# A minibinder against a clostridial ASCH domain-containing protein

The target was an ASCH domain-containing protein from Clostridia: MDQNSIADFVKGFCPEIKKYEAYYYGYPEIADELCTLVLTGEKRATTSLLKLYELEQEPLPCAGDYSVILDSAQRPRCITRITKVTQVRFCDISEEYARREGEGDKSLAYWKKAHREAFSRECREECGIEFTEDMICVCEEFEVVYRGESENKQ

The starting minibinder: MFFLEIRFSVVGEDNDELLLSLLRLIDFLRKAGKSPSEIYRVVRRRVDEVDSDKNISPSPHFSSRR

Every structure and every effect on binding described here was computed, not measured.

## The binder's strands and first helix

The first variant was E13D+F62Y+R65Y. The binder's loop residue Glu13 only grazed the target's Lys11. On the binder's second strand, Phe62 lay against target Leu52, Glu122 and Glu126, while Arg65 touched target Leu34 and formed a salt bridge with Glu103. The variant was predicted to boost binding and became the baseline. Asp13 now made a salt bridge with Lys11, Tyr62 kept the same neighbours, and Tyr65 gave up Glu103 to rest on target Tyr25 and Leu34. The new ion pair and the aromatic packing may both have helped, but their shares could not be separated.

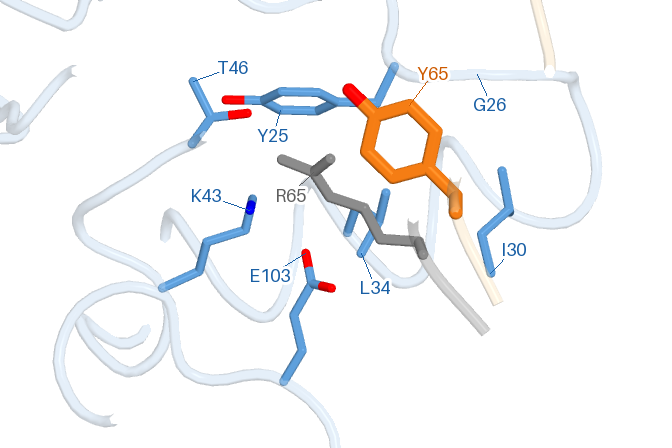
R65Y near target Tyr25, Leu34 and Glu103, with the old side chain gray, the new one orange and target residues blue. Each close-up shows one of several predicted models, with close polar atoms joined by dashes; only those that persist from model to model count as bonds in the text.

In L20R+S64Y, Leu20 of the binder's first helix had only skimmed target Asn4, Ile6 and Gln74, and Ser64 of the second strand had hardly reached target Ala118. The pair came out far behind in the prediction, with no reliable binding geometry. Such faint original contacts did not explain the loss or point to either mutation.

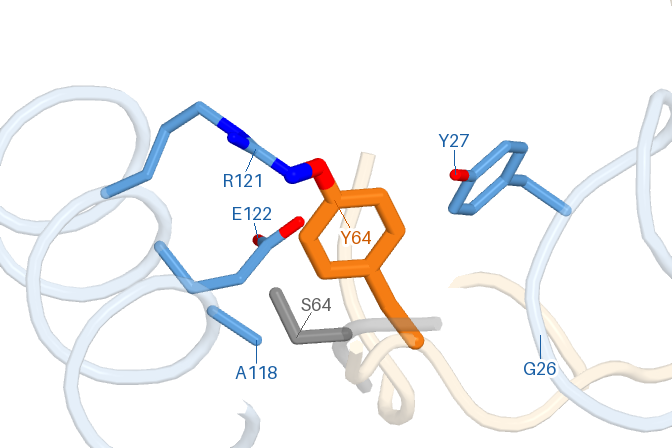
S64Y with target Tyr27, Ala118, Arg121 and Glu122.

R7L+F8I+S59R altered both binder strands. Arg7 had formed salt bridges with target Glu21 and Glu140 and a hydrogen bond with Tyr23. Phe8 had paired its backbone with target Ala22, and Ser59 had brushed target Glu58. Binding was predicted to diminish sharply, and the binder could not be placed with confidence. Leucine cannot replace arginine's polar interactions, which offered one plausible cause.

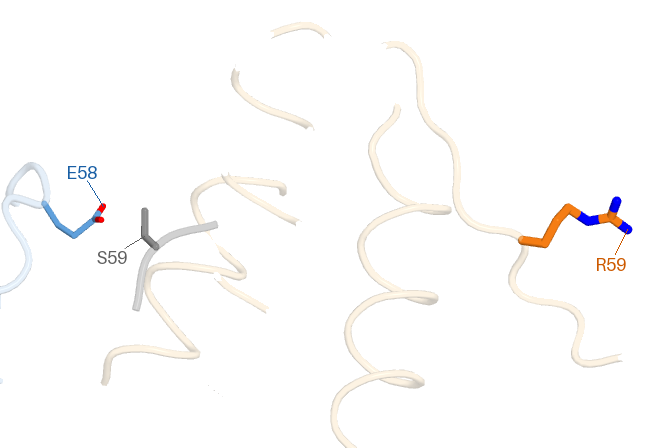
S59R beside target Glu58, overlaid on the earlier design's pose.

M1D+L23Q changed the binder's first residue, which had no lasting target contact, and helical Leu23, which sat against target Tyr24, Leu70 and Gln74. This variant fell behind in the prediction. Asp1 stayed clear of the target, while Gln23 hydrogen-bonded to Gln74 but lost Leu70. Binder Asp16 and Leu19 also stopped packing against target Ile6. A hydrogen bond was probably poor compensation for leucine's nonpolar contact.

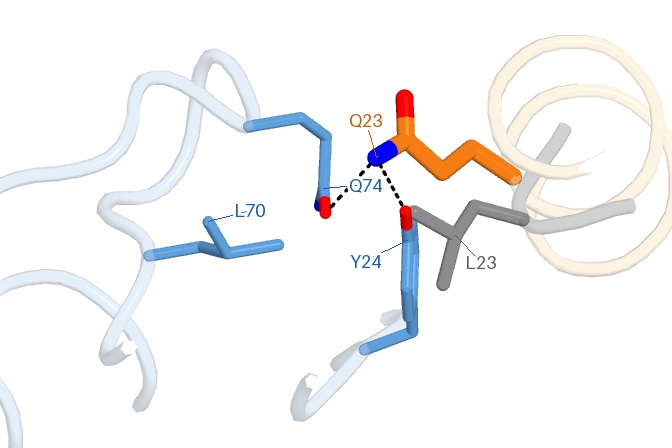
L23Q among target Tyr24, Leu70 and Gln74.

F2Y+E5K+F8I lay entirely in the binder's first strand, where Phe2 touched target Glu122, Glu5 lay across target Tyr23 and Tyr25, and Phe8 paired with target Ala22. It was predicted to diminish binding. Tyr2 moved to target Arg121, Lys5 kept both tyrosines and added a hydrogen bond to target Thr46, and Ile8 preserved the backbone pairing. These local contacts gave no obvious reason for the decline, though the loss of binder Asp13's salt bridge to target Lys11 may have contributed.

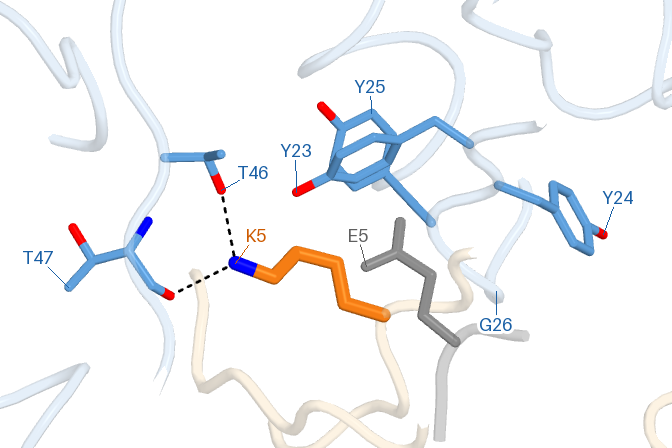
E5K with target Tyr23, Tyr25 and Thr46.

## The target's Tyr27 loop and neighbouring helices

F3Y+S64Y put a tyrosine on each binder strand. Phe3 had rested on target Gly26 and Tyr27, whereas Ser64 had little contact beyond a glancing one with target Ala118. The pair came out ahead in the prediction and became the baseline. Tyr3 extended to target Ile30, Tyr64 settled against target Ala114 and Glu117, and binder Tyr65 gained a hydrogen bond to target Glu33. The rings probably covered more surface. Since S64Y was tolerated here, L20R became the likelier culprit in their earlier pairing.

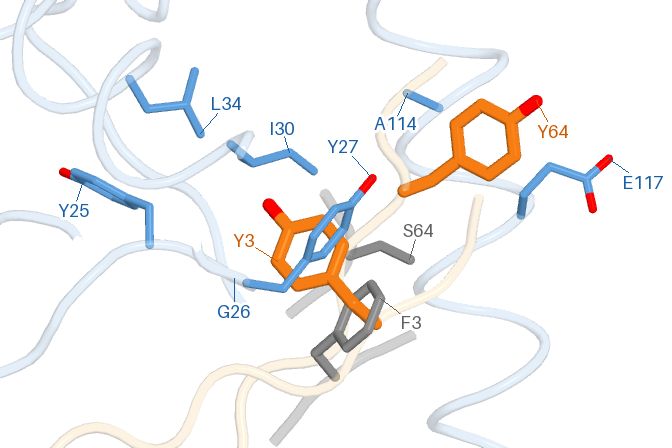
F3Y and S64Y with target Gly26, Tyr27, Ile30, Ala114 and Glu117.

L4V+Y40H involved two peripheral binder residues: Leu4 in the first strand, just reaching target Gly26, and Tyr40 in the second helix, just reaching target Glu126. The prediction put it behind the baseline. Val4 made no lasting contact, and His40 only brushed target Glu56. Binder Tyr62 lost its hydrogen bond to Glu126, but binder Ser37 took up bonding there, so the contacts left the decline unexplained.

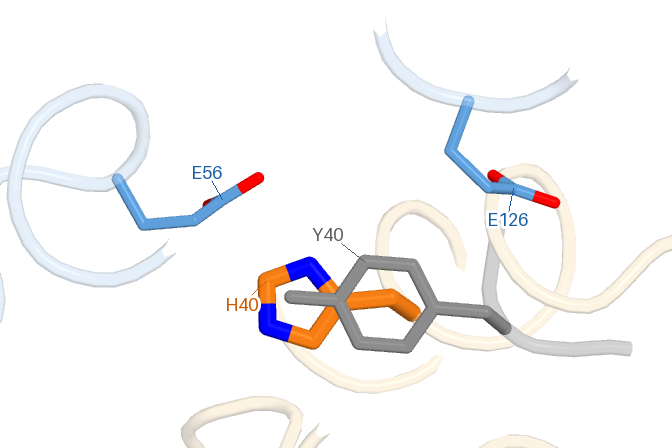
Y40H near target Glu56 and Glu126.

Next came G12R+D13I+S63A. In the binder's loop, Gly12 had made a backbone hydrogen bond with target Lys18, and Asp13 had held the salt bridge to target Lys11. Binder Ser63 had scarcely met target Ala118. The variant was predicted to diminish binding severely and gave no trustworthy pose. Isoleucine could not keep the ion pair, and the turn may have needed glycine's backbone freedom.

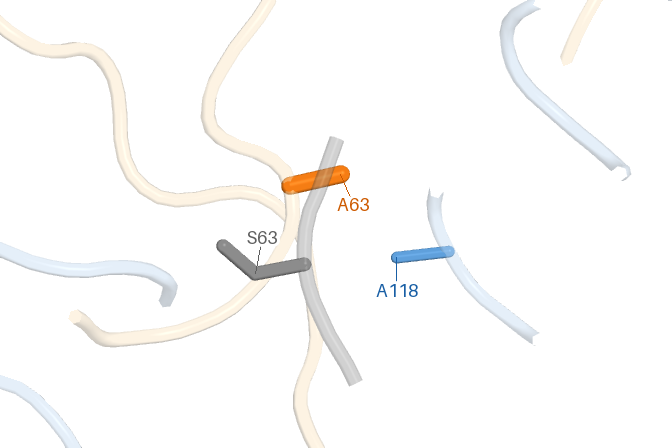
S63A beside target Ala118, overlaid on the earlier design's pose.

F2W+Y65E+R66H changed both ends of the binder. Phe2 had lain on target Glu117, Ala118 and Arg121. Tyr65 had covered target Ile30 and Leu34 and hydrogen-bonded to Glu33, while Arg66 had grazed target Tyr110. Predicted binding was about unchanged, and the baseline stayed. Trp2 kept only Arg121, Glu65 switched to a hydrogen bond with target Tyr27, and His66 rested on target Lys113. Gains and losses may simply have cancelled.

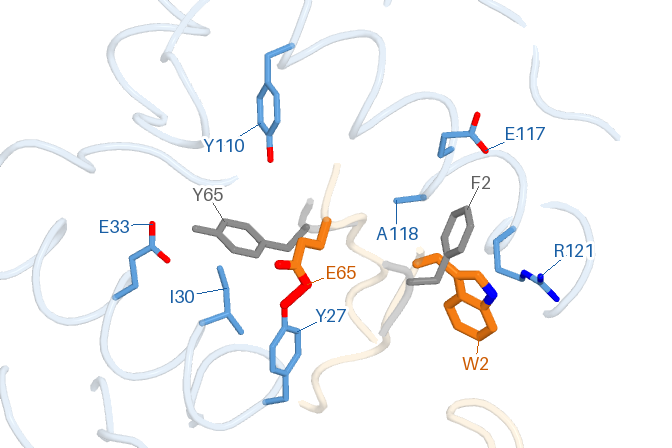
Y65E and F2W with target Tyr27, Ile30, Glu33, Glu117 and Arg121.

## The paired strand edge and the target's N-terminus

F2Y+E5R replaced binder Phe2, still on target Glu117, Ala118 and Arg121, and binder Glu5, which lay over target Tyr23 and Tyr25 and hydrogen-bonded to the Gly26 backbone. It came out far behind in the prediction, and the binder shifted. Tyr2 barely reached the target. Arg5 bonded to target Thr46 instead of Gly26, while binder Arg7 lost its own bond to Thr46. A positive charge so near Arg7 may have been unwelcome, but both basic substitutions at position 5 came with F2Y, so the blame remained shared.

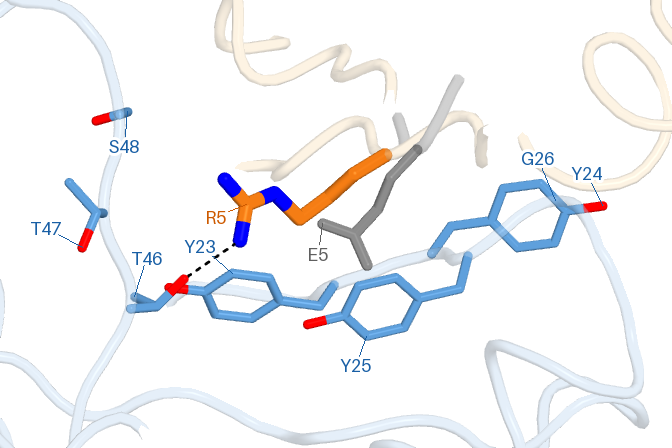
E5R with target Tyr23, Tyr25, Gly26 and Thr46.

In F8K+R24H, binder Phe8 had been backbone-paired with target Ala22, and Arg24 of the binder's first helix had only skimmed target Gln74. A large drop in binding was predicted, with no dependable pose. Lysine can make the same backbone bonds, and isoleucine had kept them in one variant, so the charge may instead have disturbed nonpolar packing that supported the strand. R24H could not be excluded.

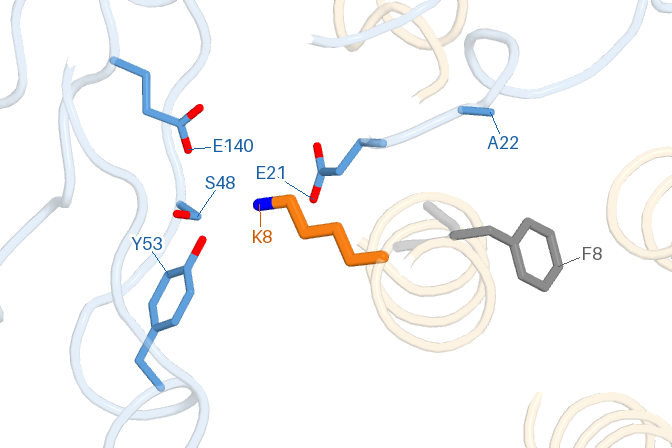
F8K near target Glu21, Ala22 and Tyr53, overlaid on the earlier design's pose.

V10A+D16P altered binder Val10, which met target Tyr20 through both packing and backbone pairing, and Asp16, early in the binder's first helix. That aspartate had hydrogen-bonded to target Ser5 and the backbone of Ile6 and Ala7. The variant was predicted to diminish binding greatly. Ala10 only grazed target Lys19 and Tyr20, and Pro16 only target Asn4. Asp16 had apparently capped the start of a target helix by accepting bonds from exposed amides, which proline's ring cannot do. Alanine also favours strands less than valine does.

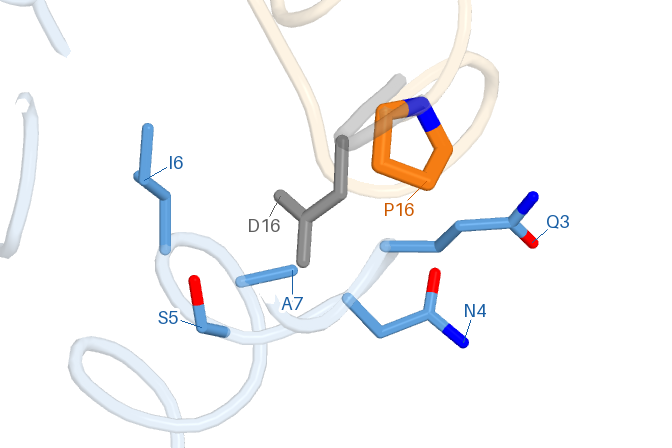
D16P beside target Asn4, Ser5, Ile6 and Ala7.

With Y3S+V10M+P36Y, the binder residues replaced were Tyr3, lying on target Gly26, Tyr27 and Ile30; Val10, paired with target Tyr20; and second-helix Pro36, which had no persistent contact. The prediction placed it far behind and found no convincing complex. Serine was probably too small to replace the ring, though the other mutations may have disturbed the strand or helix.

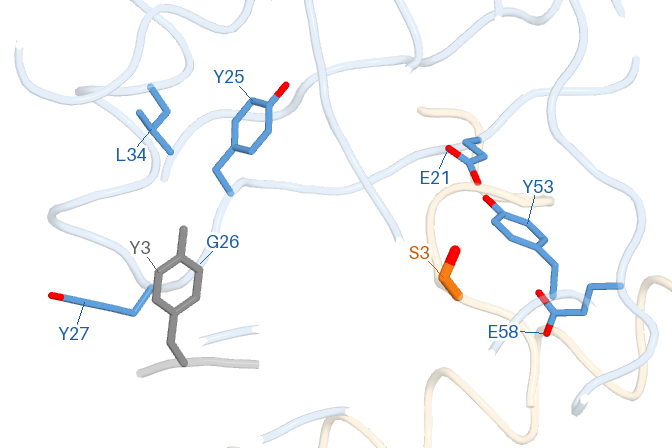
Y3S near target Tyr25, Gly26 and Tyr27, overlaid on the earlier design's pose.

L4M+I6T+S9D changed first-strand binder residues that made only light contact: Leu4 with target Gly26, Ile6 with target Ala22 and Tyr23, and Ser9 with target Lys19, Tyr20 and Glu21. Predicted binding diminished steeply, and the binder's position became uncertain. The contacts did not account for this. Aspartate is a poor strand former and would have sat near Glu21, while threonine may have weakened the binder's core.

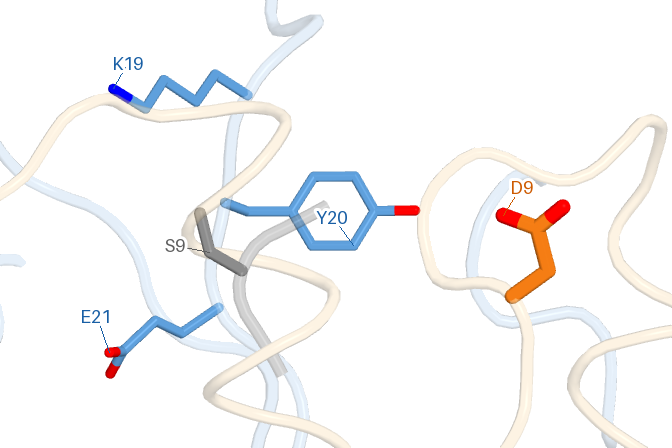
S9D near target Lys19, Tyr20 and Glu21, overlaid on the earlier design's pose.

## The binder's termini, helices and second strand

F2I+R66Q replaced binder Phe2, against target Glu117, Ala118 and Arg121, and terminal Arg66, at the fringe of target Tyr110. It was predicted to boost binding and became the baseline. Ile2 kept Glu117 and Arg121, and the Gln66 backbone hydrogen-bonded to Tyr110. Binder Tyr62 also gained target Ala118, and binder Ser37 bonded to target Glu125. The smaller isoleucine may have let the second strand settle closer, although neither mutation was tested alone.

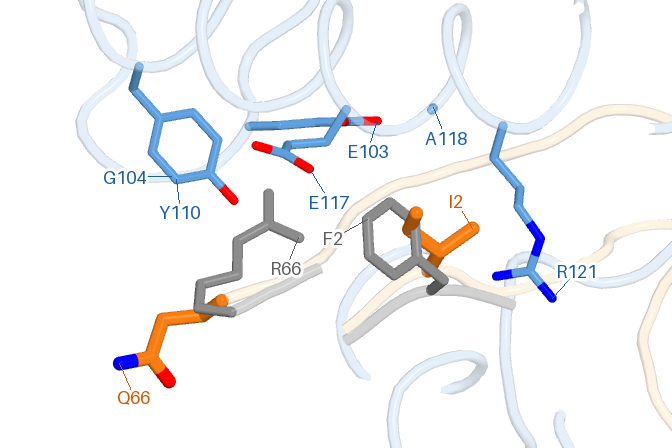
F2I and R66Q with target Tyr110, Glu117, Ala118 and Arg121.

L20R+A32E+P60I involved binder Leu20, lightly touching target Asn4, Ile6 and Gln74; Ala32, with no stable target contact; and second-strand Pro60, resting on target Leu52. It came out far behind in the prediction. Yet Arg20 hydrogen-bonded to the backbones of Asn4 and Gln74, Ile60 kept Leu52 and added a backbone bond to target Glu58, and Glu32 remained uninvolved. Elsewhere, the bonds from binder Arg7 to target Thr46 and binder Ser37 to target Glu125 disappeared. Both variants containing L20R fared badly, suggesting that a charge here could cost more than its bonds returned.

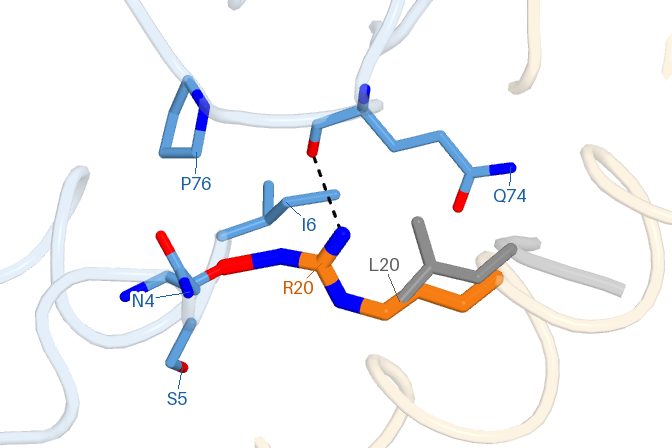
L20R among target Asn4, Ile6 and Gln74.

L23E+I26M+R30G ran along the binder's first helix, where Leu23 contacted target Tyr24 and Gln74, Ile26 brushed Tyr24, and Arg30 lay against target Tyr27. Binding was predicted to diminish markedly. Met26 packed on Tyr24, but Glu23 barely reached the target and Gly30 lost contact. As with L23Q, a polar side chain seemed ill suited to position 23, and glycine may also have loosened the helix.

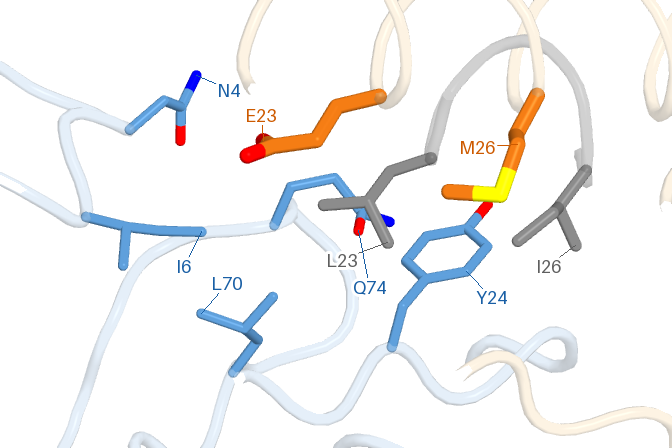
L23E and I26M with target Ile6, Tyr24, Leu70 and Gln74.

In S57R+Y62H+Q66G, binder Ser57 had skimmed target Glu58, and the Gln66 backbone had bonded to target Tyr110. Between them, Tyr62 had nestled among target Ala118, Arg121, Glu122 and Glu126, hydrogen-bonding to the last. The variant trailed far behind in the prediction and had no credible pose. The shorter, more polar histidine may have failed to fill a site that had accepted both phenylalanine and tyrosine.

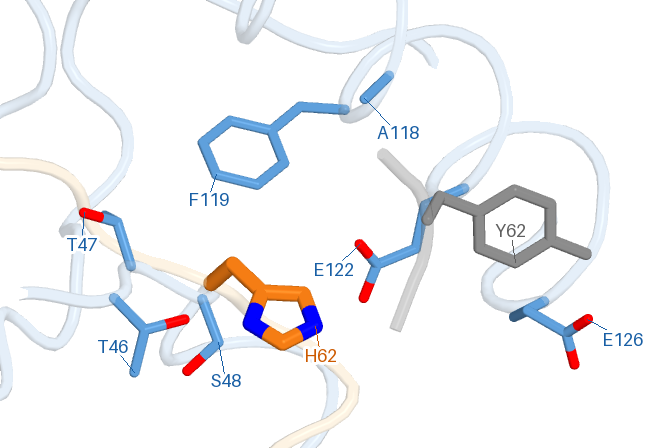
Y62H near target Ala118, Glu122 and Glu126, overlaid on the earlier design's pose.

R7F+Y40K+P60I replaced binder Arg7, which lay on target Tyr23 and bonded to Thr46; Tyr40, just touching target Glu56 and Glu126; and Pro60, on target Leu52. It was predicted to diminish binding heavily, with no well-defined complex. Like R7L, it removed arginine's polar end. However, P60I had also appeared in another poor variant, so the cause stayed ambiguous.

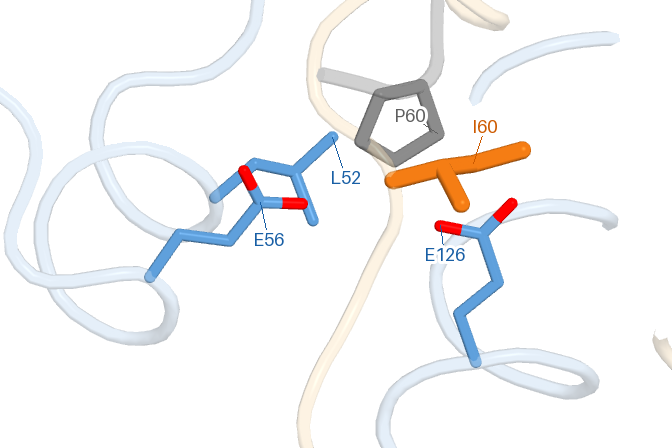
P60I with target Leu52, Glu56 and Glu126.

## What the target wants from a binder

The best design carried F2I+F3Y+E13D+F62Y+S64Y+R65Y+R66Q. It came out far ahead of the start in the prediction, with a confidently modelled interface.

Its sequence was: MIYLEIRFSVVGDDNDELLLSLLRLIDFLRKAGKSPSEIYRVVRRRVDEVDSDKNISPSPHYSYYQ

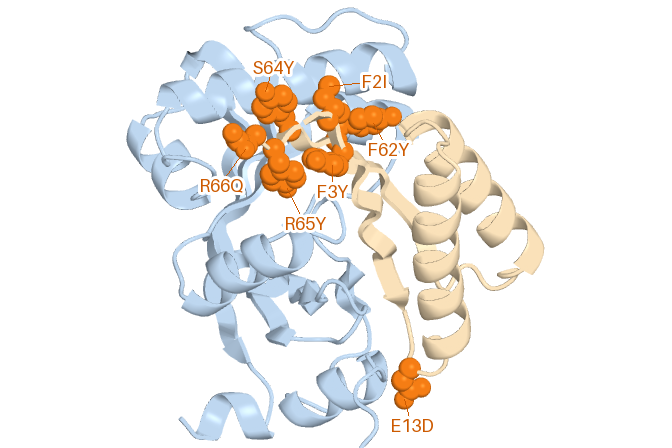
The final complex, with the target pale blue, the binder pale orange and side chains that differ from the start as orange spheres.

The predictions favoured a binder that pairs its backbone, through positions 8, 10 and 12, with target Ala22, Tyr20 and Lys18. Along that edge they favoured nonpolar Phe8 and Val10, a turn at Gly12, Glu5 bonded to target Gly26, and Arg7 reaching target Tyr23 and Thr46. Short acidic side chains suited position 13, facing target Lys11, and position 16, capping the helix at target Ile6 and Ala7. Leucine was preferred at binder positions 20 and 23, the latter against target Tyr24.

Tyrosines were favoured at binder position 3, over target Gly26, Tyr27 and Ile30, and at 62 and 64, along the target helix running through Ala114 and Glu126. Tyr65 covered target Ile30 and Leu34, though it proved replaceable in one combination. Ile2 and Gln66 suited the termini.

The predictions disfavoured variants that put charged or polar residues at binder positions 8, 20 or 23, basic ones at 5, or nonpolar ones at 7, 13 or 16, as well as those that shrank the rings at 3 or 62 or replaced Pro60. Extra hydrogen bonds did not reliably offset such changes. Because every variant combined mutations, these preferences remain inferences from predicted binding.